The target was 50S ribosomal protein L7ae from an unclassified Sulfurihydrogenibium.

Target sequence: MDLEAEKKVVSLLQFAYKSGKLRFGYENLHKLKGRYFLILAKDLSGNTKKNILKLNKFEIYFFKNKQELGKIFGKNNVGVIAVLEDNLGREIKRFLKG

Starting antibody Fv, numbered sequentially along each chain: VH: EVKLEESGGGLVQPGGSMKLSCAASGFTFSDYAMDWVRQSPEKGLEWVAEIMNKTFGYAIHYAESVKGRFTVSRDDSKSSVYLQMNSLRAEDTGIYYCSGAYYEYWGQGTLVTVSA VL: QVVLTQSPGIMSASPGEKVTITCSASSSVNAMYWFQQKPGTSPKLWIYSTSYLDSGVPARFRGSGSGTSYSLTISRMEAEDAATYYCQQNSIDTATFGGGTKLEIK

The predicted pose of the binder on its target:
Amino acid sequence: MDLEAEKKVVSLLQFAYKSGKLRFGYENLHKLKGRYFLILAKDLSGNTKKNILKLNKFEIYFFKNKQELGKIFGKNNVGVIAVLEDNLGREIKRFLKG
Amino acid sequence: EVKLEESGGGLVQPGGSMKLSCAASGFTFSDYAMDWVRQSPEKGLEWVAEIMNKTFGYAIHYAESVKGRFTVSRDDSKSSVYLQMNSLRAEDTGIYYCSGAYYEYWGQGTLVTVSA
Amino acid sequence: QVVLTQSPGIMSASPGEKVTITCSASSSVNAMYWFQQKPGTSPKLWIYSTSYLDSGVPARFRGSGSGTSYSLTISRMEAEDAATYYCQQNSIDTATFGGGTKLEIK
Repeated sequence: MDLEAEKKVVSLLQFAYKSGKLRFGYENLHKLKGRYFLILAKDLSGNTKKNILKLNKFEIYFFKNKQELGKIFGKNNVGVIAVLEDNLGREIKRFLKG
Repeated sequence: EVKLEESGGGLVQPGGSMKLSCAASGFTFSDYAMDWVRQSPEKGLEWVAEIMNKTFGYAIHYAESVKGRFTVSRDDSKSSVYLQMNSLRAEDTGIYYCSGAYYEYWGQGTLVTVSA
Repeated sequence: QVVLTQSPGIMSASPGEKVTITCSASSSVNAMYWFQQKPGTSPKLWIYSTSYLDSGVPARFRGSGSGTSYSLTISRMEAEDAATYYCQQNSIDTATFGGGTKLEIK
């Protein structure tokens, strides 16, 4: 992913966050209403990553590390982001695909 | 060593009921989803039901073919999952597997035969 | 309910041959499992999340696909690979298996 695409994803994620279209944390995946895809930190723990992948329910994209993701939203570490797959979420996914 | 052991299968008449059990050991049972999968020569592998772990709200889903007739449950204190089967039909005949940790672990299966 | 159609139903391959098994979904799915089963044994998880090999699965196996079209490929057939392979999708509220592909060694 080139730098321009990376900046686009960051900007769109910040907008999605402010619009209430993101959910954070592995433990919140059971609460999702609607269609979501996941963004996982590249340094997510091996066990957590494997369990999420083995759920086999979500499209999954890897982006940045936990600390970098946290900074996007003014949070500490962020490992798992569920993104609502509306028009904005589909735009984010398009840039994550490259 | 992970072990899943199904029990409770056997011969039953159409319209009858049967309860299957699956006892788990060798892993932290309460951390994982559990599934029932059956197999017959006519239909191959057929997913029957899932019951999620606590993190995922113990959510339950059934195959359309068994919805309203079968009930899945779990008891984390006994590391066990159950399948209550009511109004059994000939097409429910097969080997019933208990599978755990998102299909990483499988039991040996228990045979259910629904025959007049 | 999503219907999975596997092709072929049965095939044979010589040692060293490339093998491709396909799984078509009646509507778009997010990911695909693959299971290996040998006669008299329980199924084994082989590939999860479309392309991830389960522990102990030989590197000659590959999973790929998206949307409605998925495949399992063996780069070079080995005798031990003779088995029946099942695809499975796990949608939000239901899971479904394909009908299986029996792979035999020549």

Every structure and effect described here came from computational prediction, not from measurement.

## Mutant 1

The predicted effect of heavy-chain Y102R with light-chain A31R on binding was strongly detrimental. In the starting design, Y102 in CDR-H3 lay against target K54 and L55, and A31 in CDR-L1 against target N56. The mutant could not be placed reliably. Long, positive side chains may have been unwelcome beside this lysine-rich stretch.

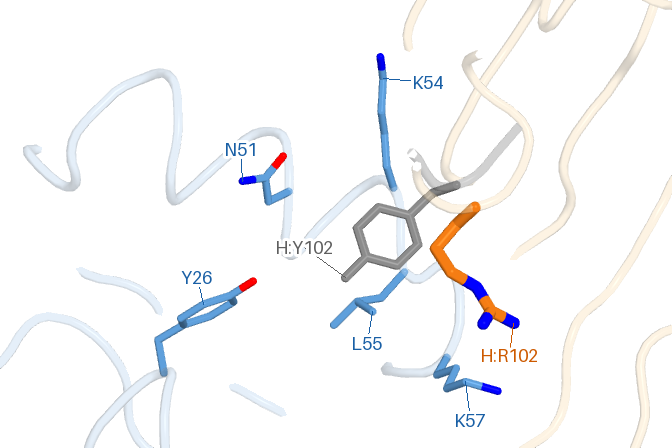
Heavy-chain Y102R overlaid on the parent's pose near target K54 and L55, with the old side chain gray, the new one orange and target residues blue. Throughout, dashed lines are the polar contacts of just the one model drawn; the description keeps to bonds found in a majority of the models.

## Mutant 2

In silico, heavy-chain F56K with light-chain I92G raised affinity. In CDR-H2, the phenylalanine had touched target Y26, L29, H30 and L55, whereas lysine reached only H30. In CDR-L3, isoleucine had grazed target K57, and glycine made a backbone hydrogen bond to it. Glycine's flexibility may have let the loop settle closer, though neither replacement was tested alone. This mutant became the parent.

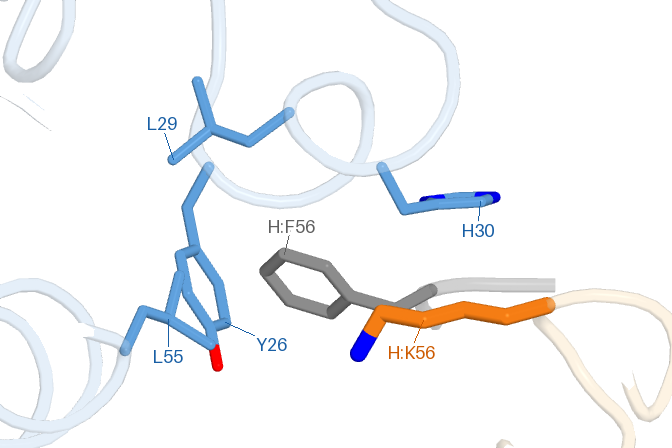
Heavy-chain F56K with target Y26, L29, H30 and L55.

## Mutant 3

Predicted affinity fell sharply for heavy-chain M52K with light-chain D54E. M52 in CDR-H2 had no consistent target contact, while D54 in CDR-L2 formed a salt bridge with target K54. No dependable complex emerged. Glutamate preserved the acidic charge and lysine added a positive one, but the parent's contacts did not explain the loss.

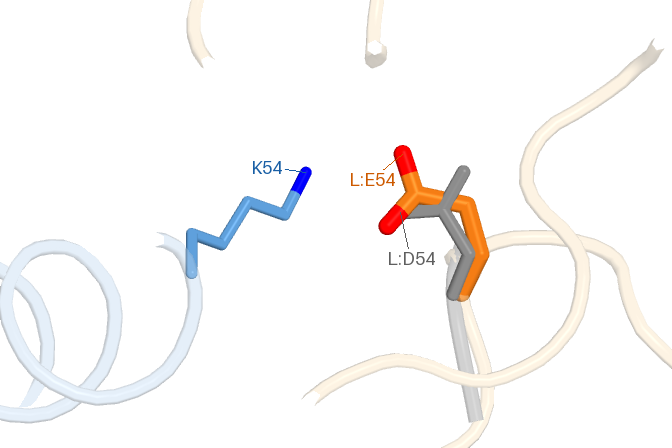
Light-chain D54E overlaid on the parent's pose beside target K54.

## Mutant 4

Heavy-chain E104Q with light-chain S91W had a very unfavorable computed effect on binding. E104 in CDR-H3 had paired with the charge of target K54, and S91 in CDR-L3 had brushed target K57. The mutant's position was uncertain. Glutamine could not form that salt bridge, and tryptophan may have crowded the loop.

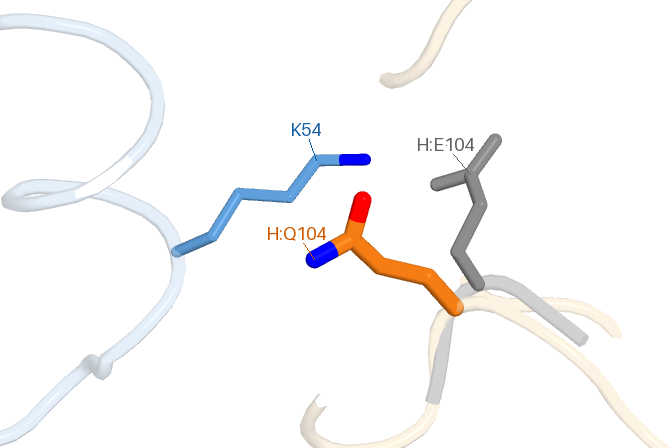
Heavy-chain E104Q overlaid on the parent's pose beside target K54.

## Mutant 5

In silico, light-chain M32E and Y33S, both in CDR-L1, lowered affinity greatly. Y33 had hydrogen-bonded to the target K54 backbone and rested against target N56. Serine instead hydrogen-bonded to N56, as did the backbone of E32, where methionine had made only slight contact. Light-chain Y48 gained contact with target K50, but light-chain N90 lost its hydrogen bond to N56. The new bonds apparently could not replace tyrosine's reach and broad surface.

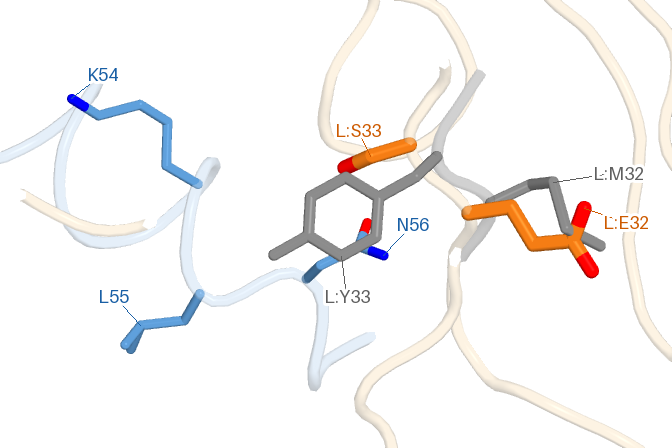
Light-chain Y33S and M32E with target K54, L55 and N56.

## Mutant 6

The modelled affinity of the heavy-chain T55N, light-chain Y52G mutant decreased steeply. T55 in CDR-H2 had only skimmed target H30, but Y52 in CDR-L2 had covered target L53, a hydrophobic helix residue. No reliable pose was found. Removing the ring from that leucine seemed the likelier cause.

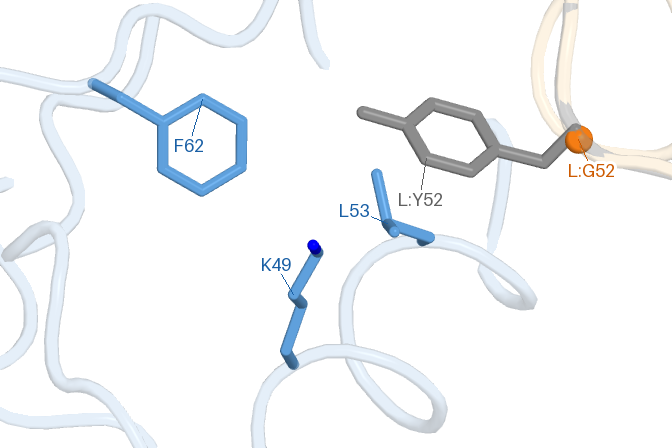
Light-chain Y52G overlaid on the parent's pose near target K49, L53 and F62.

## Mutant 7

The expected effect of heavy-chain T55R with light-chain N30R on binding was severely detrimental. T55 had been marginal, whereas N30 in CDR-L1 had hydrogen-bonded to the target K57 backbone and lain against K57 and F58. The mutant's placement was unresolved. Arginine may have been too long for that backbone bond and repelled by nearby target R35 and K57.

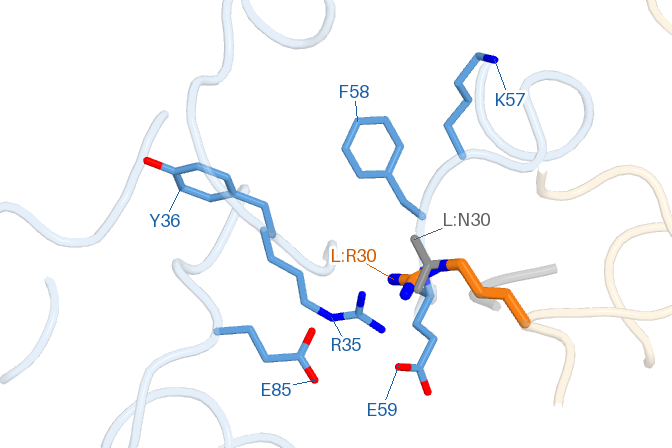
Light-chain N30R with target R35, K57, F58 and E59.

## Mutant 8

In silico, light-chain S49E and S91N reduced affinity substantially. S49 in CDR-L2 had sat against target L53 and made a backbone hydrogen bond to target N56, while S91 had been peripheral. The modelled complex was unreliable. Even on a basic target, a larger, charged side chain may have fitted poorly so close to a leucine.

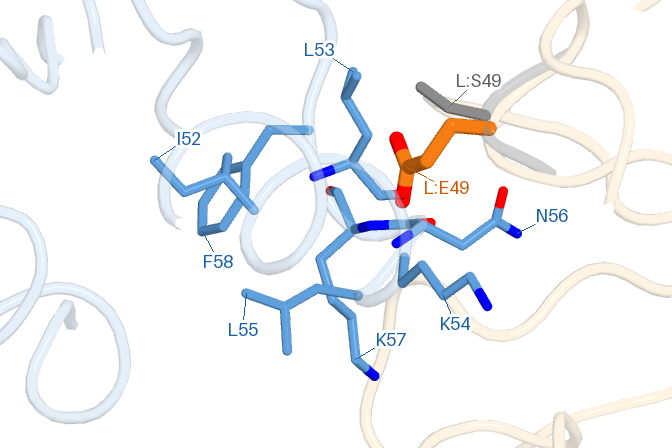
Light-chain S49E overlaid on the parent's pose near target L53 and N56.

## Mutant 9

Computed affinity dropped far below the parent's for light-chain Y48A and D54E. Y48, a framework residue, had spanned target L53 and K54, and D54 had paired with K54's charge. The mutant had no trustworthy pose. Alanine would have removed most of the surface against the helix, a more drastic change than lengthening the acid.

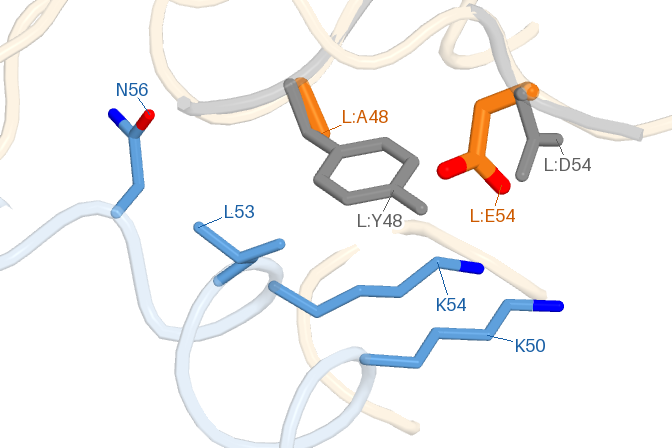
Light-chain Y48A and D54E overlaid on the parent's pose near target L53 and K54.

## Mutant 10

Light-chain A31Y and Y33V had a strongly adverse predicted effect on binding. Both original residues had touched target N56, and Y33 had also bonded to the target K54 backbone. The new arrangement could not be established. Valine lacked the hydroxyl for that bond, and tyrosine may have overfilled the space alanine had occupied.

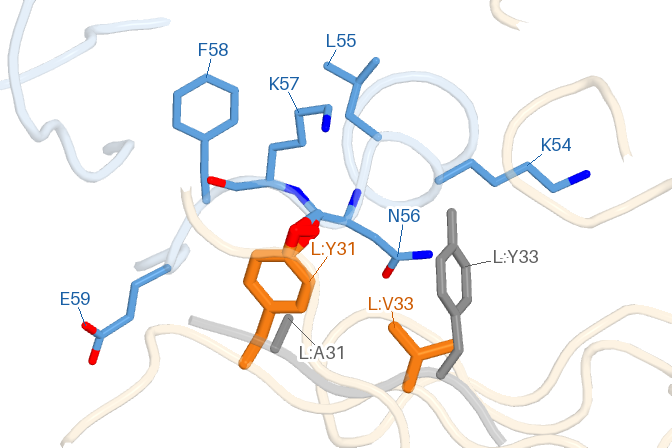
Light-chain A31Y and Y33V with target K54, L55, N56 and K57.

## Mutant 11

In silico, light-chain D54E and G92S increased affinity. Glutamate kept the salt bridge with target K54, and light-chain L45 gained contact with that lysine. Serine gave up glycine's backbone hydrogen bond and only grazed target K57, so the gain may have arisen around K54. D54E was evidently tolerable here, which cast suspicion on its partners in mutants 3 and 9. This mutant became the parent.

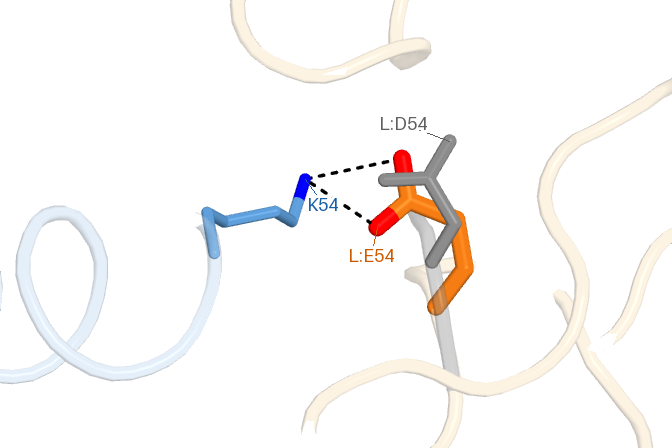
Light-chain D54E with target K54.

## Mutant 12

The predicted affinity of the light-chain A31V, Y52F mutant decreased greatly. Phenylalanine still met target L53, and valine touched target K57 as well as N56. However, light-chain N30 lost its side-on contact with K57, and light-chain N90 its hydrogen bond to N56. The branched valine may have displaced these neighbors, although the missing tyrosine hydroxyl could also have mattered.

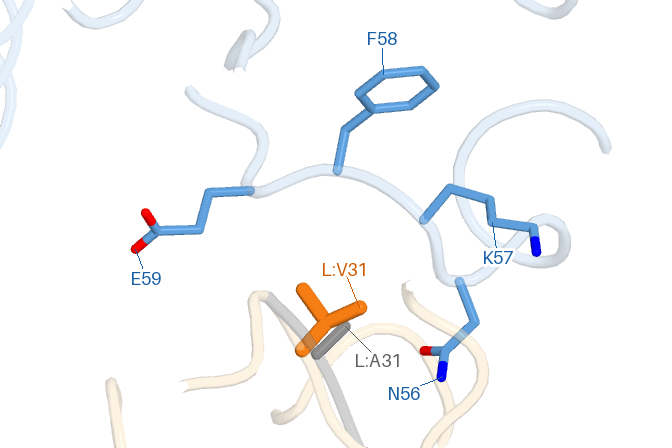
Light-chain A31V with target N56, K57, F58 and E59.

## Mutant 13

The computed effect of heavy-chain E104T with light-chain S92G on binding was favorable. E104 had formed salt bridges with target K50 and K54 in the parent, whereas threonine hydrogen-bonded to K54 alone. Glycine restored the backbone bond to target K57, and light-chain L45 lost contact with K54. A neutral polar group apparently sufficed at heavy-chain 104, perhaps because light-chain E54 still balanced the lysine's charge. Both replacements were carried into the new parent.

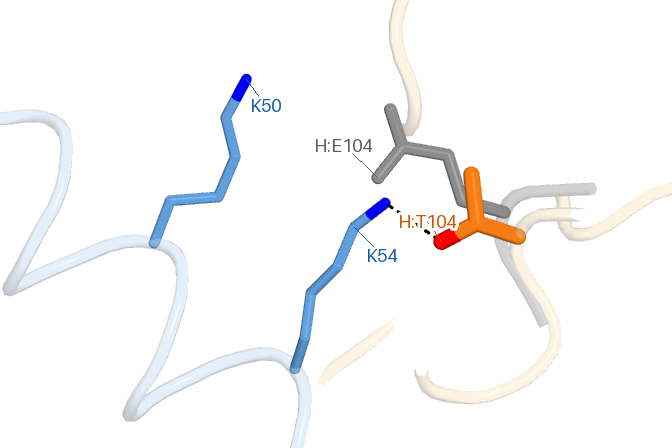
Heavy-chain E104T with target K50 and K54.

## Mutant 14

In silico, heavy-chain K56F and Y102N lowered affinity. Phenylalanine regained target Y26, L29 and L55 alongside H30, and asparagine still touched target K54 and L55, so the contacts alone did not explain the decline. A small amide may have covered the helix less well than tyrosine, or lysine may simply have been preferable at heavy-chain 56.

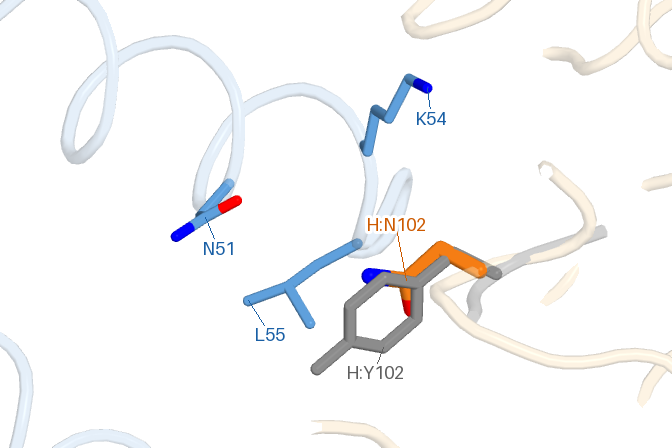
Heavy-chain Y102N with target N51, K54 and L55.

## Mutant 15

Expected affinity fell steeply for light-chain Y48F and S91K. Y48 had lain across target L53 and K54, and S91 at the edge of target K57. No convincing pose resulted. Phenylalanine kept the ring and lost only the hydroxyl, so a lysine introduced near K57 was a plausible cause, though unproven.

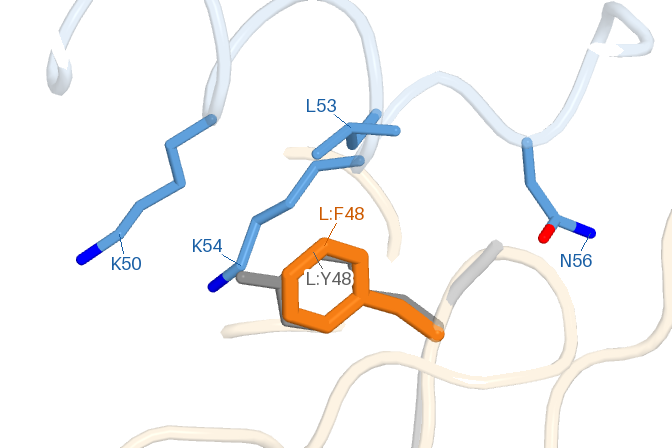
Light-chain Y48F overlaid on the parent's pose near target L53 and K54.

## Mutant 16

The predicted effect of light-chain E54D and Q88L on binding was about neutral. Aspartate retained the salt bridge with target K54, and leucine in CDR-L3 only skimmed target N56, as glutamine had. Light-chain Y33 gained a hydrogen bond to the target L55 backbone. The acid's length seemed to matter little here, and the parent was kept.

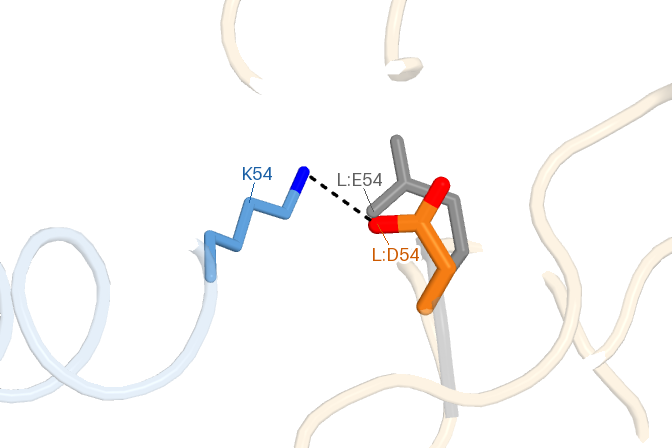
Light-chain E54D with target K54.

## Mutant 17

In silico, light-chain Y33H and Y52A weakened affinity severely. Y33 had engaged target N56 and the K54 backbone, and Y52 had covered target L53. The mutant could not be positioned with confidence. Histidine may have been too short for the backbone bond, while alanine offered the leucine little surface.

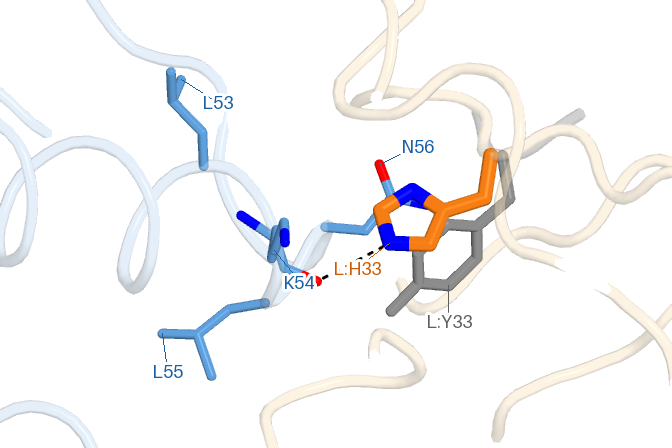
Light-chain Y33H overlaid on the parent's pose near target K54, L55 and N56.

## Mutant 18

The modelled affinity of the light-chain Y52E, N90G mutant decreased. Glutamate still touched target L53. N90 in CDR-L3 had hydrogen-bonded to target N56 and the L55 backbone and nestled against N56 and K57, but glycine kept only a backbone bond to K57. Losing the amide's network probably contributed, as may placing a charge beside leucine.

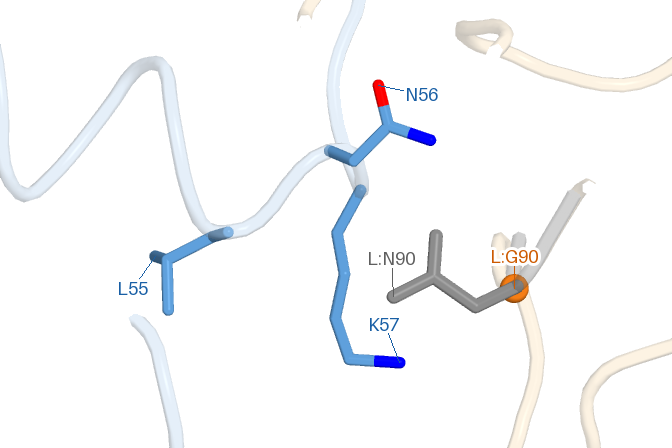
Light-chain N90G with target L55, N56 and K57.

## The resulting design and the target's preferences

Mutant 13 was the best design, with a confidently modelled interface and predicted binding far better than the starting design's. It carried heavy-chain F56K and E104T and light-chain D54E and I92G.

Final sequence: VH: EVKLEESGGGLVQPGGSMKLSCAASGFTFSDYAMDWVRQSPEKGLEWVAEIMNKTKGYAIHYAESVKGRFTVSRDDSKSSVYLQMNSLRAEDTGIYYCSGAYYTYWGQGTLVTVSA VL: QVVLTQSPGIMSASPGEKVTITCSASSSVNAMYWFQQKPGTSPKLWIYSTSYLESGVPARFRGSGSGTSYSLTISRMEAEDAATYYCQQNSGDTATFGGGTKLEIK

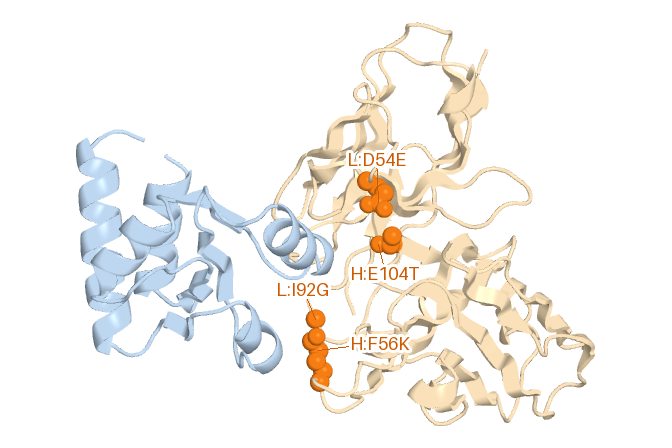
The final complex, with the target pale blue, the binder pale orange and side chains that differ from the start as orange spheres.

The interface centered on target L53 through K57, where a helix ran into a loop. Because replacements came in pairs, each positional preference remained an inference.

On the helix, the predictions favored tyrosines: light-chain Y48 and Y52 against target L53, and heavy-chain Y102 against target K54 and L55. Small light-chain S49 fitted beside L53. Target K54 was well served by an acid of either length at light-chain 54, with threonine sufficient at heavy-chain 104.

Toward the loop, the predictions favored hydrogen bonds to the target backbone, from light-chain Y33 to K54, light-chain N90 to L55 and light-chain N30 to K57. N90 also bonded to target N56, and N30 to target R35. Alanine suited light-chain 31, beside N56. Glycine at light-chain 92 allowed a backbone bond to K57, although serine also appeared in an improved mutant. At heavy-chain 56, lysine touching only target H30 was enough, and broad hydrophobic contact appeared dispensable.

The predictions argued against replacing the interface tyrosines or asparagines, enlarging light-chain 31, 49 or 91, and adding positive charge near target K54 and K57. Extra contacts were a poor guide when they came at the expense of the existing network around target N56.